Editing a minibinder against the UPF0102 protein GBA63_10065

The surface that the binder covered on its target, the UPF0102 protein GBA63_10065 from Rubrobacteraceae, had two main parts: a helix bearing both charged and nonpolar side chains, and a strand near the C-terminus with backbone available for hydrogen bonding. All structures and binding effects described here were computed, not measured.

Target sequence: MPGPPPELRRGLGLNNRPSGKRGERLARRFLEERGYTVVDQNYRTRHGELDLVASKDGTLVVVEVKLRRGTGFGDPLEAITLRKQRTIRAITEEYLLEKSPTFHTLRFDAIGILARSDGVRISHVTDAF

Starting binder, 88 residues: MIKTLGQVLDKLAEARRRKESVLLVVRLSPRDQRELKKLAPELGVRLAIDGGTVRIVYLPPSRRRRFVPRDRRRRRRRRRVEIVDIRL

Folding the sequences together gives this model.
Amino acid sequence: MPGPPPELRRGLGLNNRPSGKRGERLARRFLEERGYTVVDQNYRTRHGELDLVASKDGTLVVVEVKLRRGTGFGDPLEAITLRKQRTIRAITEEYLLEKSPTFHTLRFDAIGILARSDGVRISHVTDAF
Amino acid sequence: MIKTLGQVLDKLAEARRRKESVLLVVRLSPRDQRELKKLAPELGVRLAIDGGTVRIVYLPPSRRRRFVPRDRRRRRRRRRVEIVDIRL
Repeated sequence: MPGPPPELRRGLGLNNRPSGKRGERLARRFLEERGYTVVDQNYRTRHGELDLVASKDGTLVVVEVKLRRGTGFGDPLEAITLRKQRTIRAITEEYLLEKSPTFHTLRFDAIGILARSDGVRISHVTDAF
Repeated sequence: MIKTLGQVLDKLAEARRRKESVLLVVRLSPRDQRELKKLAPELGVRLAIDGGTVRIVYLPPSRRRRFVPRDRRRRRRRRRVEIVDIRL
């Protein structure tokens, strides 16, 4: 079940407003086309959420998704600060304790989505943080 | 099969040495549970205890100080970047 309302999550700075469900749907499809199984989405705690949790070949992958529009001032992935990384790692600890998934390797990836008038650029960085 | 605190500590030491994340699900005596609780902060692990079952999570510290994708050429690891343009 979802945690806090989307408005409150955005107020906490966990995701940019435009990167909500649209960005996550694109990222999920992108991963599935490459053989990942998305095993969880929007896993929420009182401290924040994990955007996507995926699995492939014994690797459990926590994926942070960022969407930016057109001529924004930077690479969408630049918004993943050290503080955000620490938060994602802490939520992942809670996830592992709750779900007890089977895995050989844990990896943290980032997917940046740059939305332009003529299309979308999707950037997937493995082992991003 | 992990059954003792000593075996738990050995696994955690190995994970720390290899910089690997680990989730252990073990059954420990009440005494071993109490000792593990005392050690957990120093070991850098999170615990969940339910009856005799203990779940132990270790995540090694982050390897990155800041995400900077423009340094792809200098990577020494298996980090990969895939970029796809989708036209509308």

The binder's second and third strands lay against target Glu93, Leu96 and Leu97 on the helix. A long loop then led to its fourth strand, which with its flanking residues paired with the target backbone between Asp118 and Thr126. Each variant was made from the running best, initially this starting design, and its edits were carried forward only if it ranked higher.

Variant 1. It seemed that R63N left predicted affinity for the target where it was. Arg63, in the binder's long loop, had formed a salt bridge with target Asp127, whereas asparagine found no lasting partner. Binder Glu82 also lost contact with target Phe30. The bridge probably contributed little, as is common for charge pairs exposed to water.

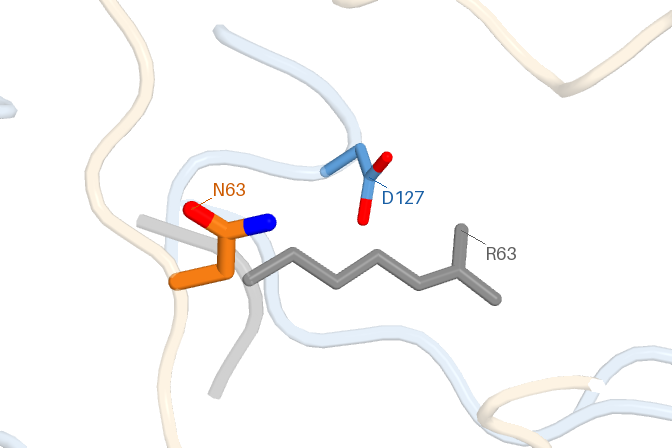
R63N beside target Asp127, with the old side chain in gray, the new one in orange and the target residue in blue. These views use one predicted model apiece and draw its polar contacts as dashes; the text follows the consensus of the predictions, so the two can differ.

Variant 2. The binder with R46E and R64E was predicted to underperform the running best by a wide margin. On the second strand, Arg46 had paired with target Glu93 and touched Leu97; glutamate instead put a negative charge beside Glu93. In the loop, position 64 traded contact with target Phe129 for a salt bridge to target Arg86. Repulsion at Glu93 was a plausible cause of the loss, though neither edit was tested alone.

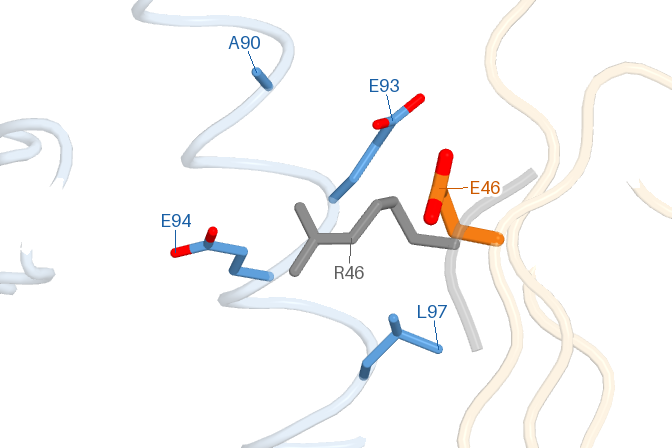
R46E with target Ala90, Glu93, Glu94 and Leu97.

Variant 3. The computed effect of R55M and E82K on target engagement was a large reduction. Arg55, on the binder's third strand, had rested on target Leu97 and hydrogen-bonded to Ser100. Glu82, on its fourth, had formed a salt bridge with target Arg34. The variant could not be placed reliably, but methionine lacks arginine's hydrogen-bond donors and lysine could repel Arg34, so either edit might have hurt.

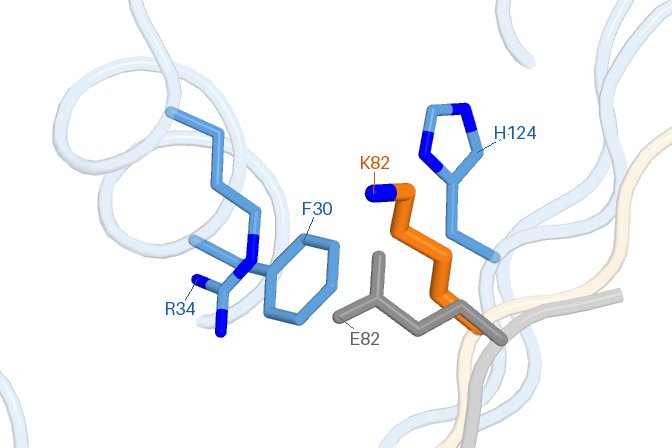
E82K with target Phe30, Arg34 and His124.

Variant 4. On its own, R55S appeared to leave modelled affinity far lower. Serine only grazed target Leu97 and Ser100, both of which arginine had engaged. This suggested that position 55 needed enough length to lie along the leucine and still bring a polar tip to the target's serine.

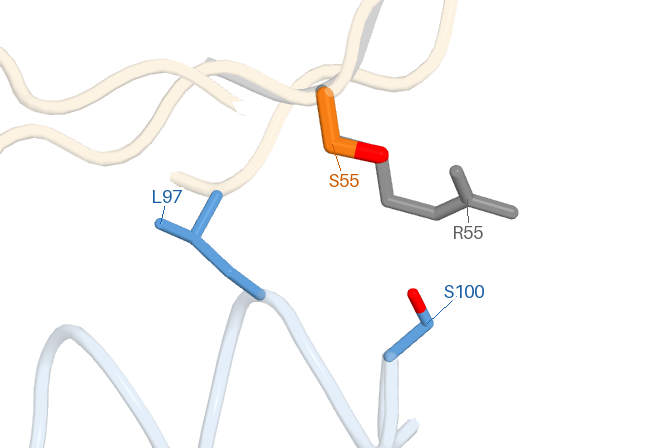
R55S with target Leu97 and Ser100.

Variant 5. With R55N and S62E, the binder fell far short of the running best in predicted binding. No dependable arrangement emerged to compare with the earlier contacts of binder Arg55, or of binder Ser62 with target Arg89. Asparagine's short reach fitted the explanation offered for serine at position 55, although the loop edit could have contributed.

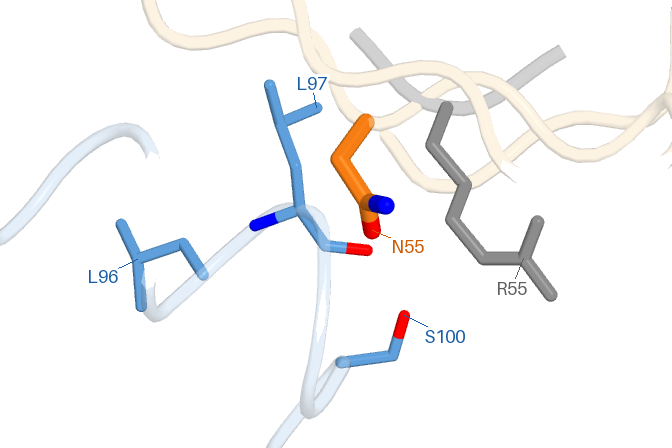
R55N, laid onto the earlier design's pose, with target Leu96, Leu97 and Ser100.

Variant 6. After D85E, computed target engagement was comparable to that of the running best. At this fourth-strand position, both aspartate and glutamate formed salt bridges with target Arg116 and Arg121. The flexible arginines apparently accommodated an extra methylene group when the charge was kept.

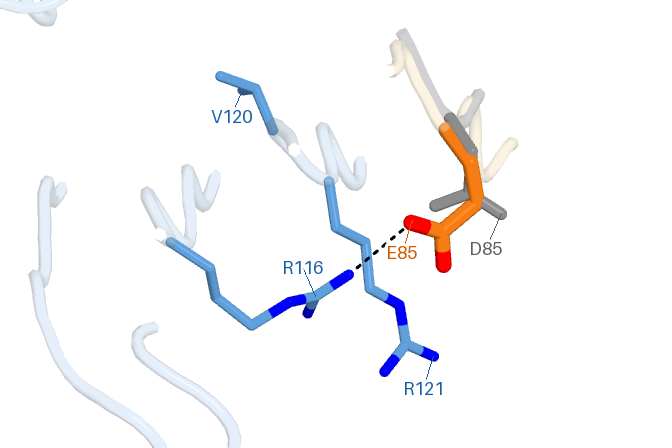
D85E with target Arg116, Val120 and Arg121.

Variant 7. F67Y seemed to leave predicted affinity about the same. Phe67, in the binder's long loop, had only brushed target Leu77 and Ile80, and tyrosine made no persistent contact. Neither aromatic ring settled onto this nonpolar patch, so there was probably little to lose.

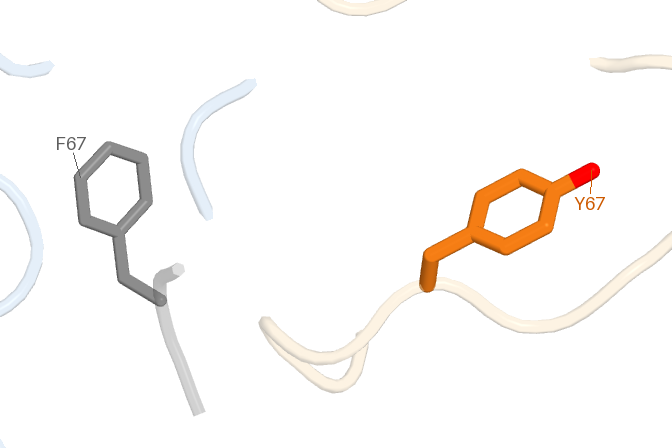
F67Y, with the old binder laid onto the new pose and no target residue near enough to draw.

Variant 8. The binder with S62L was predicted to outbind the running best. Serine at this loop position had touched only target Arg89, while leucine also reached Gln85 and Arg86 on the same helix. These polar residues have hydrocarbon stems, and covering them likely outweighed the contacts lost elsewhere with target Thr92 and Asp118. S62L was carried forward.

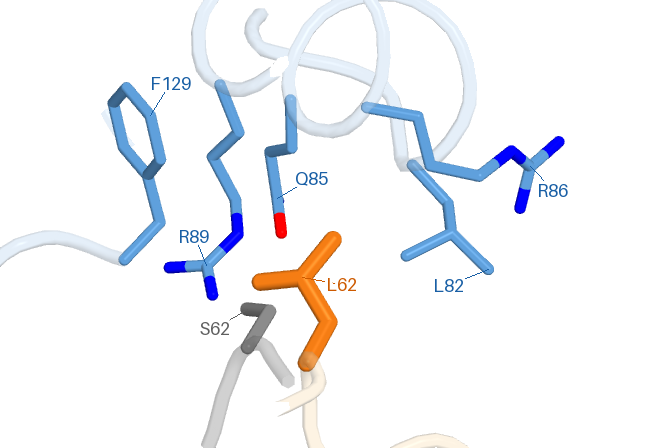
S62L with target Leu82, Gln85, Arg86, Arg89 and Phe129.

Variant 9. The modelled effect of L47R and I83W was reduced engagement. Binder position 47, on the second strand, hardly reached target Leu97 before or after. On the fourth strand, tryptophan kept isoleucine's contact with target Arg121 and added Ser123, while binder Asp85 gained a salt bridge to target Arg116. These contacts did not explain the decline.

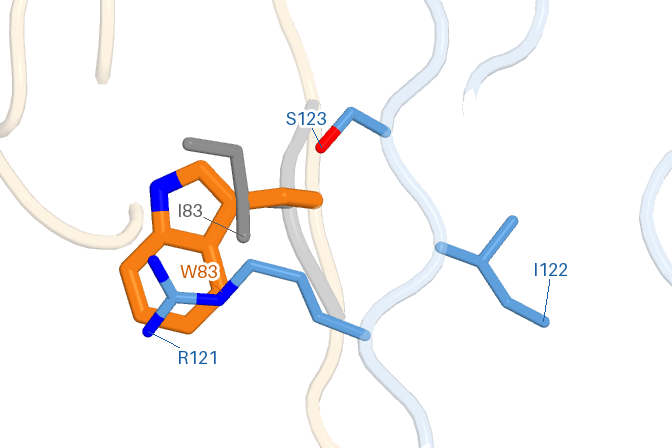
I83W with target Arg121, Ile122 and Ser123.

Variant 10. It appeared that R77V left expected affinity unchanged. Arg77, late in the binder's long loop, had leaned on target Asp127, and valine held no regular contact, while binder Leu62 picked up target Leu82. As in variant 1, a contact with Asp127 seemed dispensable.

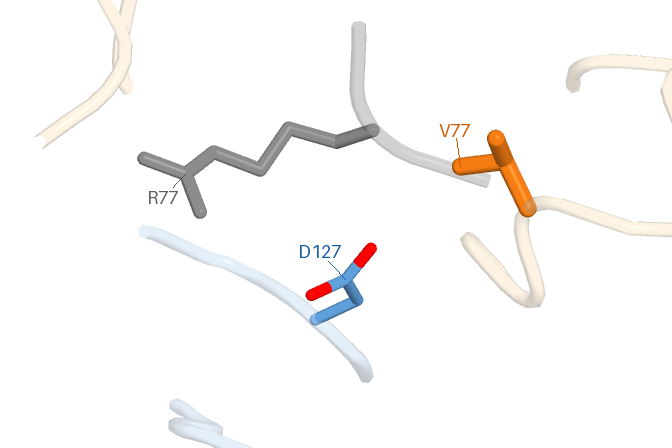
R77V near target Asp127, with the old binder laid onto the new pose.

Variant 11. The binder carrying L23I and L88M underperformed the running best in the predictions. On its first strand, Ile23 retained target Ser100 and Phe103 and added Leu96. At its C-terminus, Met88 kept the backbone hydrogen bond to target Asp118 and now packed against that residue too. Binder Arg63 also regained its bridge to target Asp127. The added contacts left the loss unexplained, and neither edit could be singled out.

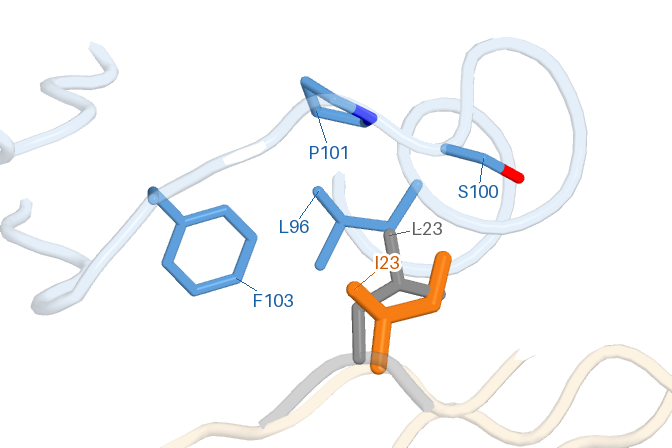
L23I with target Leu96, Ser100, Pro101 and Phe103.

Variant 12. With R64V, predicted engagement was similar to that of the running best. Binder Arg64 had by now only skimmed target Leu82, and valine made no consistent contact. This loop side chain apparently did little for the interface.

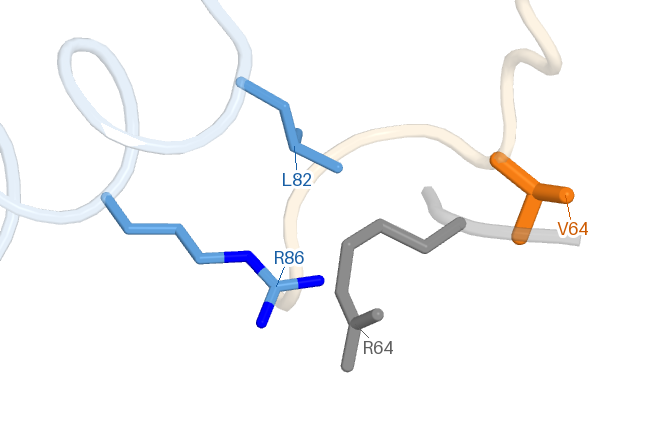
R64V with target Leu82 and Arg86.

Variant 13. Together, V57W and R77Y seemed to leave computed affinity much lower. Val57, on the binder's third strand, had nestled among target Glu93, Leu96 and Leu97, and binder Arg77 had touched target Asp127. The variant's placement was too uncertain to give new contacts. Since position 77 had tolerated valine, crowding by the bulky tryptophan was the likelier cause, though it was not isolated.

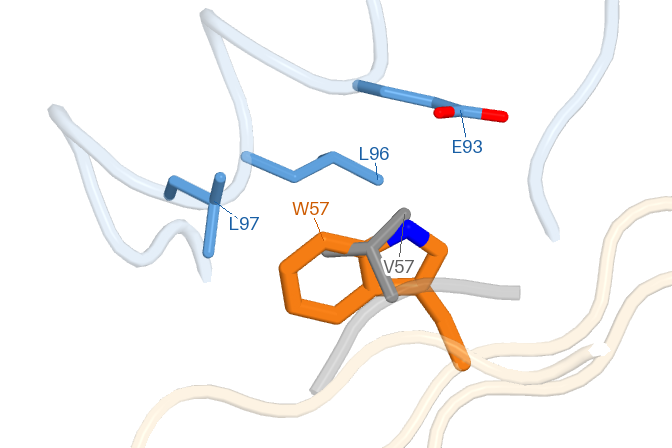
V57W with target Glu93, Leu96 and Leu97.

Variant 14. The binder with I83Q and V84I matched the running best in predicted binding. On its fourth strand, Gln83 stayed against target Arg121 and gained a hydrogen bond to Ser123. Binder Ile84 kept its contact with target Phe30 and its backbone bond to Ile122, adding packing on the latter. The extra contacts brought no clear benefit, perhaps partly because a new hydrogen bond must replace one to water.

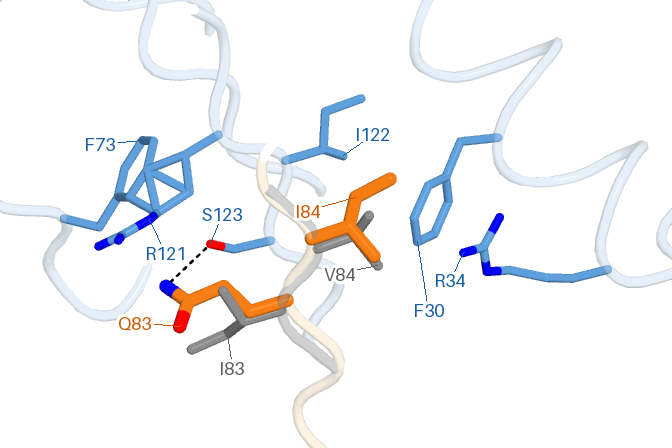
I83Q and V84I with target residues including Phe30, Arg121, Ile122 and Ser123.

Variant 15. I86A had little effect on modelled engagement. Alanine preserved the backbone hydrogen bond between this fourth-strand position and target Val120. The position seemed to contribute mainly through its backbone, which a smaller side chain left intact.

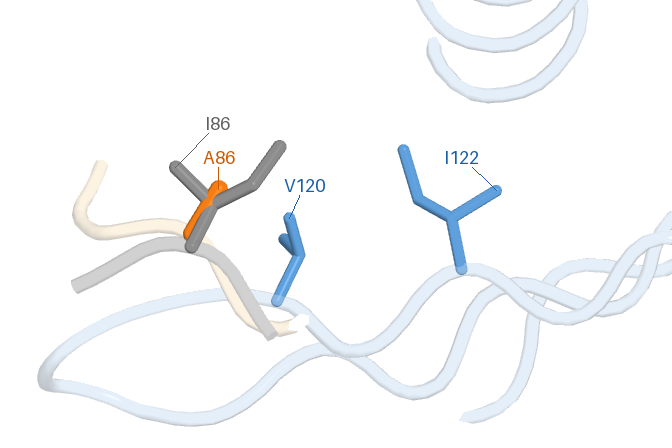
I86A with target Val120 and Ile122.

Variant 16. R79D appeared to leave predicted affinity where it stood. In the running best, loop residue Arg79 had touched target Leu77, Val125 and Ala128 and hydrogen-bonded to the Ala128 backbone. Aspartate maintained none of this, so the contacts did not account for the even result.

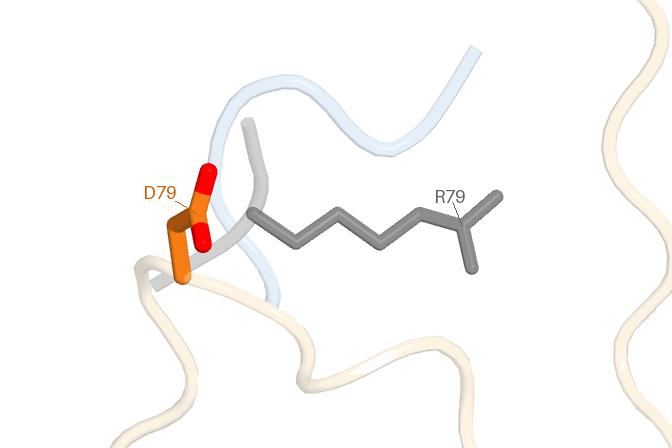
R79D, with the old binder laid onto the new pose and no target residue within drawing distance.

Variant 17. The binder with R55K and F67I was expected to outbind the running best. Lys55 kept arginine's contacts with target Leu97 and Ser100 and added a hydrogen bond to the Leu97 backbone. Binder Phe67 had lacked a stable contact, whereas isoleucine settled against target Leu77, Ile80, Ala128 and Phe129. Binder Leu62 also gained target Leu82. Both a well-placed amine and a branched side chain covering nonpolar surface could have helped, and their shares could not be separated. Both edits were carried forward.

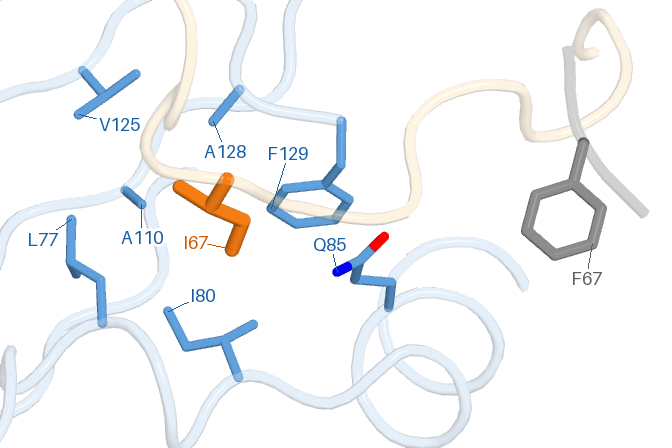
F67I, with the old binder laid onto the new pose, among target residues including Leu77, Ile80, Ala128 and Phe129.

Variant 18. Following R64Y, computed engagement was comparable to that of the running best. Arginine had scarcely met target Leu82, while tyrosine lay against both Leu82 and Gln85. Binder Arg66 and Arg87 also gained salt bridges to target Glu78 and Asp118, respectively. The additions yielded no evident gain, which fitted the earlier tolerance of valine at position 64.

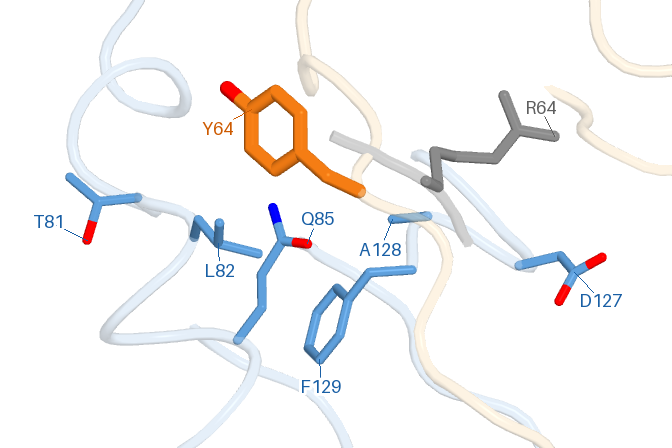
R64Y with target residues including Leu82, Gln85 and Phe129.

The best design overall was variant 17, which carried R55K, S62L and F67I. It was predicted to bind better than the start, and its interface was modelled with confidence.

Final binder: MIKTLGQVLDKLAEARRRKESVLLVVRLSPRDQRELKKLAPELGVRLAIDGGTVKIVYLPPLRRRRIVPRDRRRRRRRRRVEIVDIRL

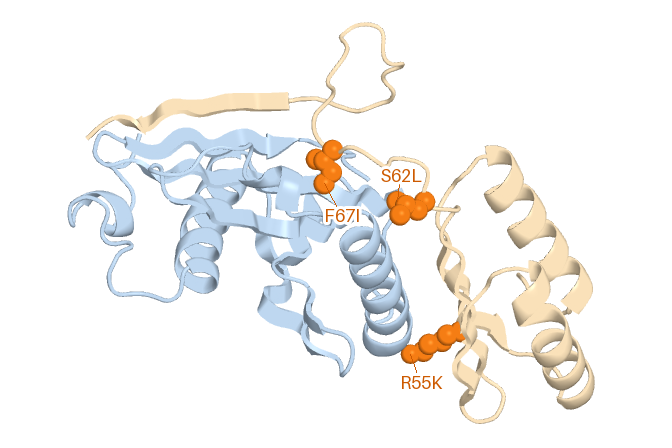
The final complex, with the target in pale blue, the binder in pale orange and the side chains changed by R55K, S62L and F67I as orange spheres.

Against the target helix, the predictions favored a long, positively charged hydrogen-bond donor at binder position 55, reaching target Leu97 and Ser100; shortening it to serine was very costly. They also appeared to favor arginine at 46 opposite target Glu93 and a compact nonpolar residue at 57. An acid at 46 and a bulky ring at 57 looked best avoided, though that evidence came from paired edits. In the binder's loop, the predictions favored aliphatic side chains: leucine at 62 over target Gln85, Arg86 and Arg89 and, in combination with Lys55, isoleucine at 67 on the patch around target Leu77, Ile80 and Phe129.

Along the target strand, the favored designs kept backbone pairing through binder positions 80, 82, 84, 86 and 88, with acids at 82 and 85 facing target Arg34 and Arg121. Lysine at 82 remained suspect, and the pairs L47R with I83W and L23I with L88M were disfavored. Binder positions 63, 64, 77, 79 and 86 tolerated the single edits tried, and simply adding contacts was no dependable route to higher predicted affinity.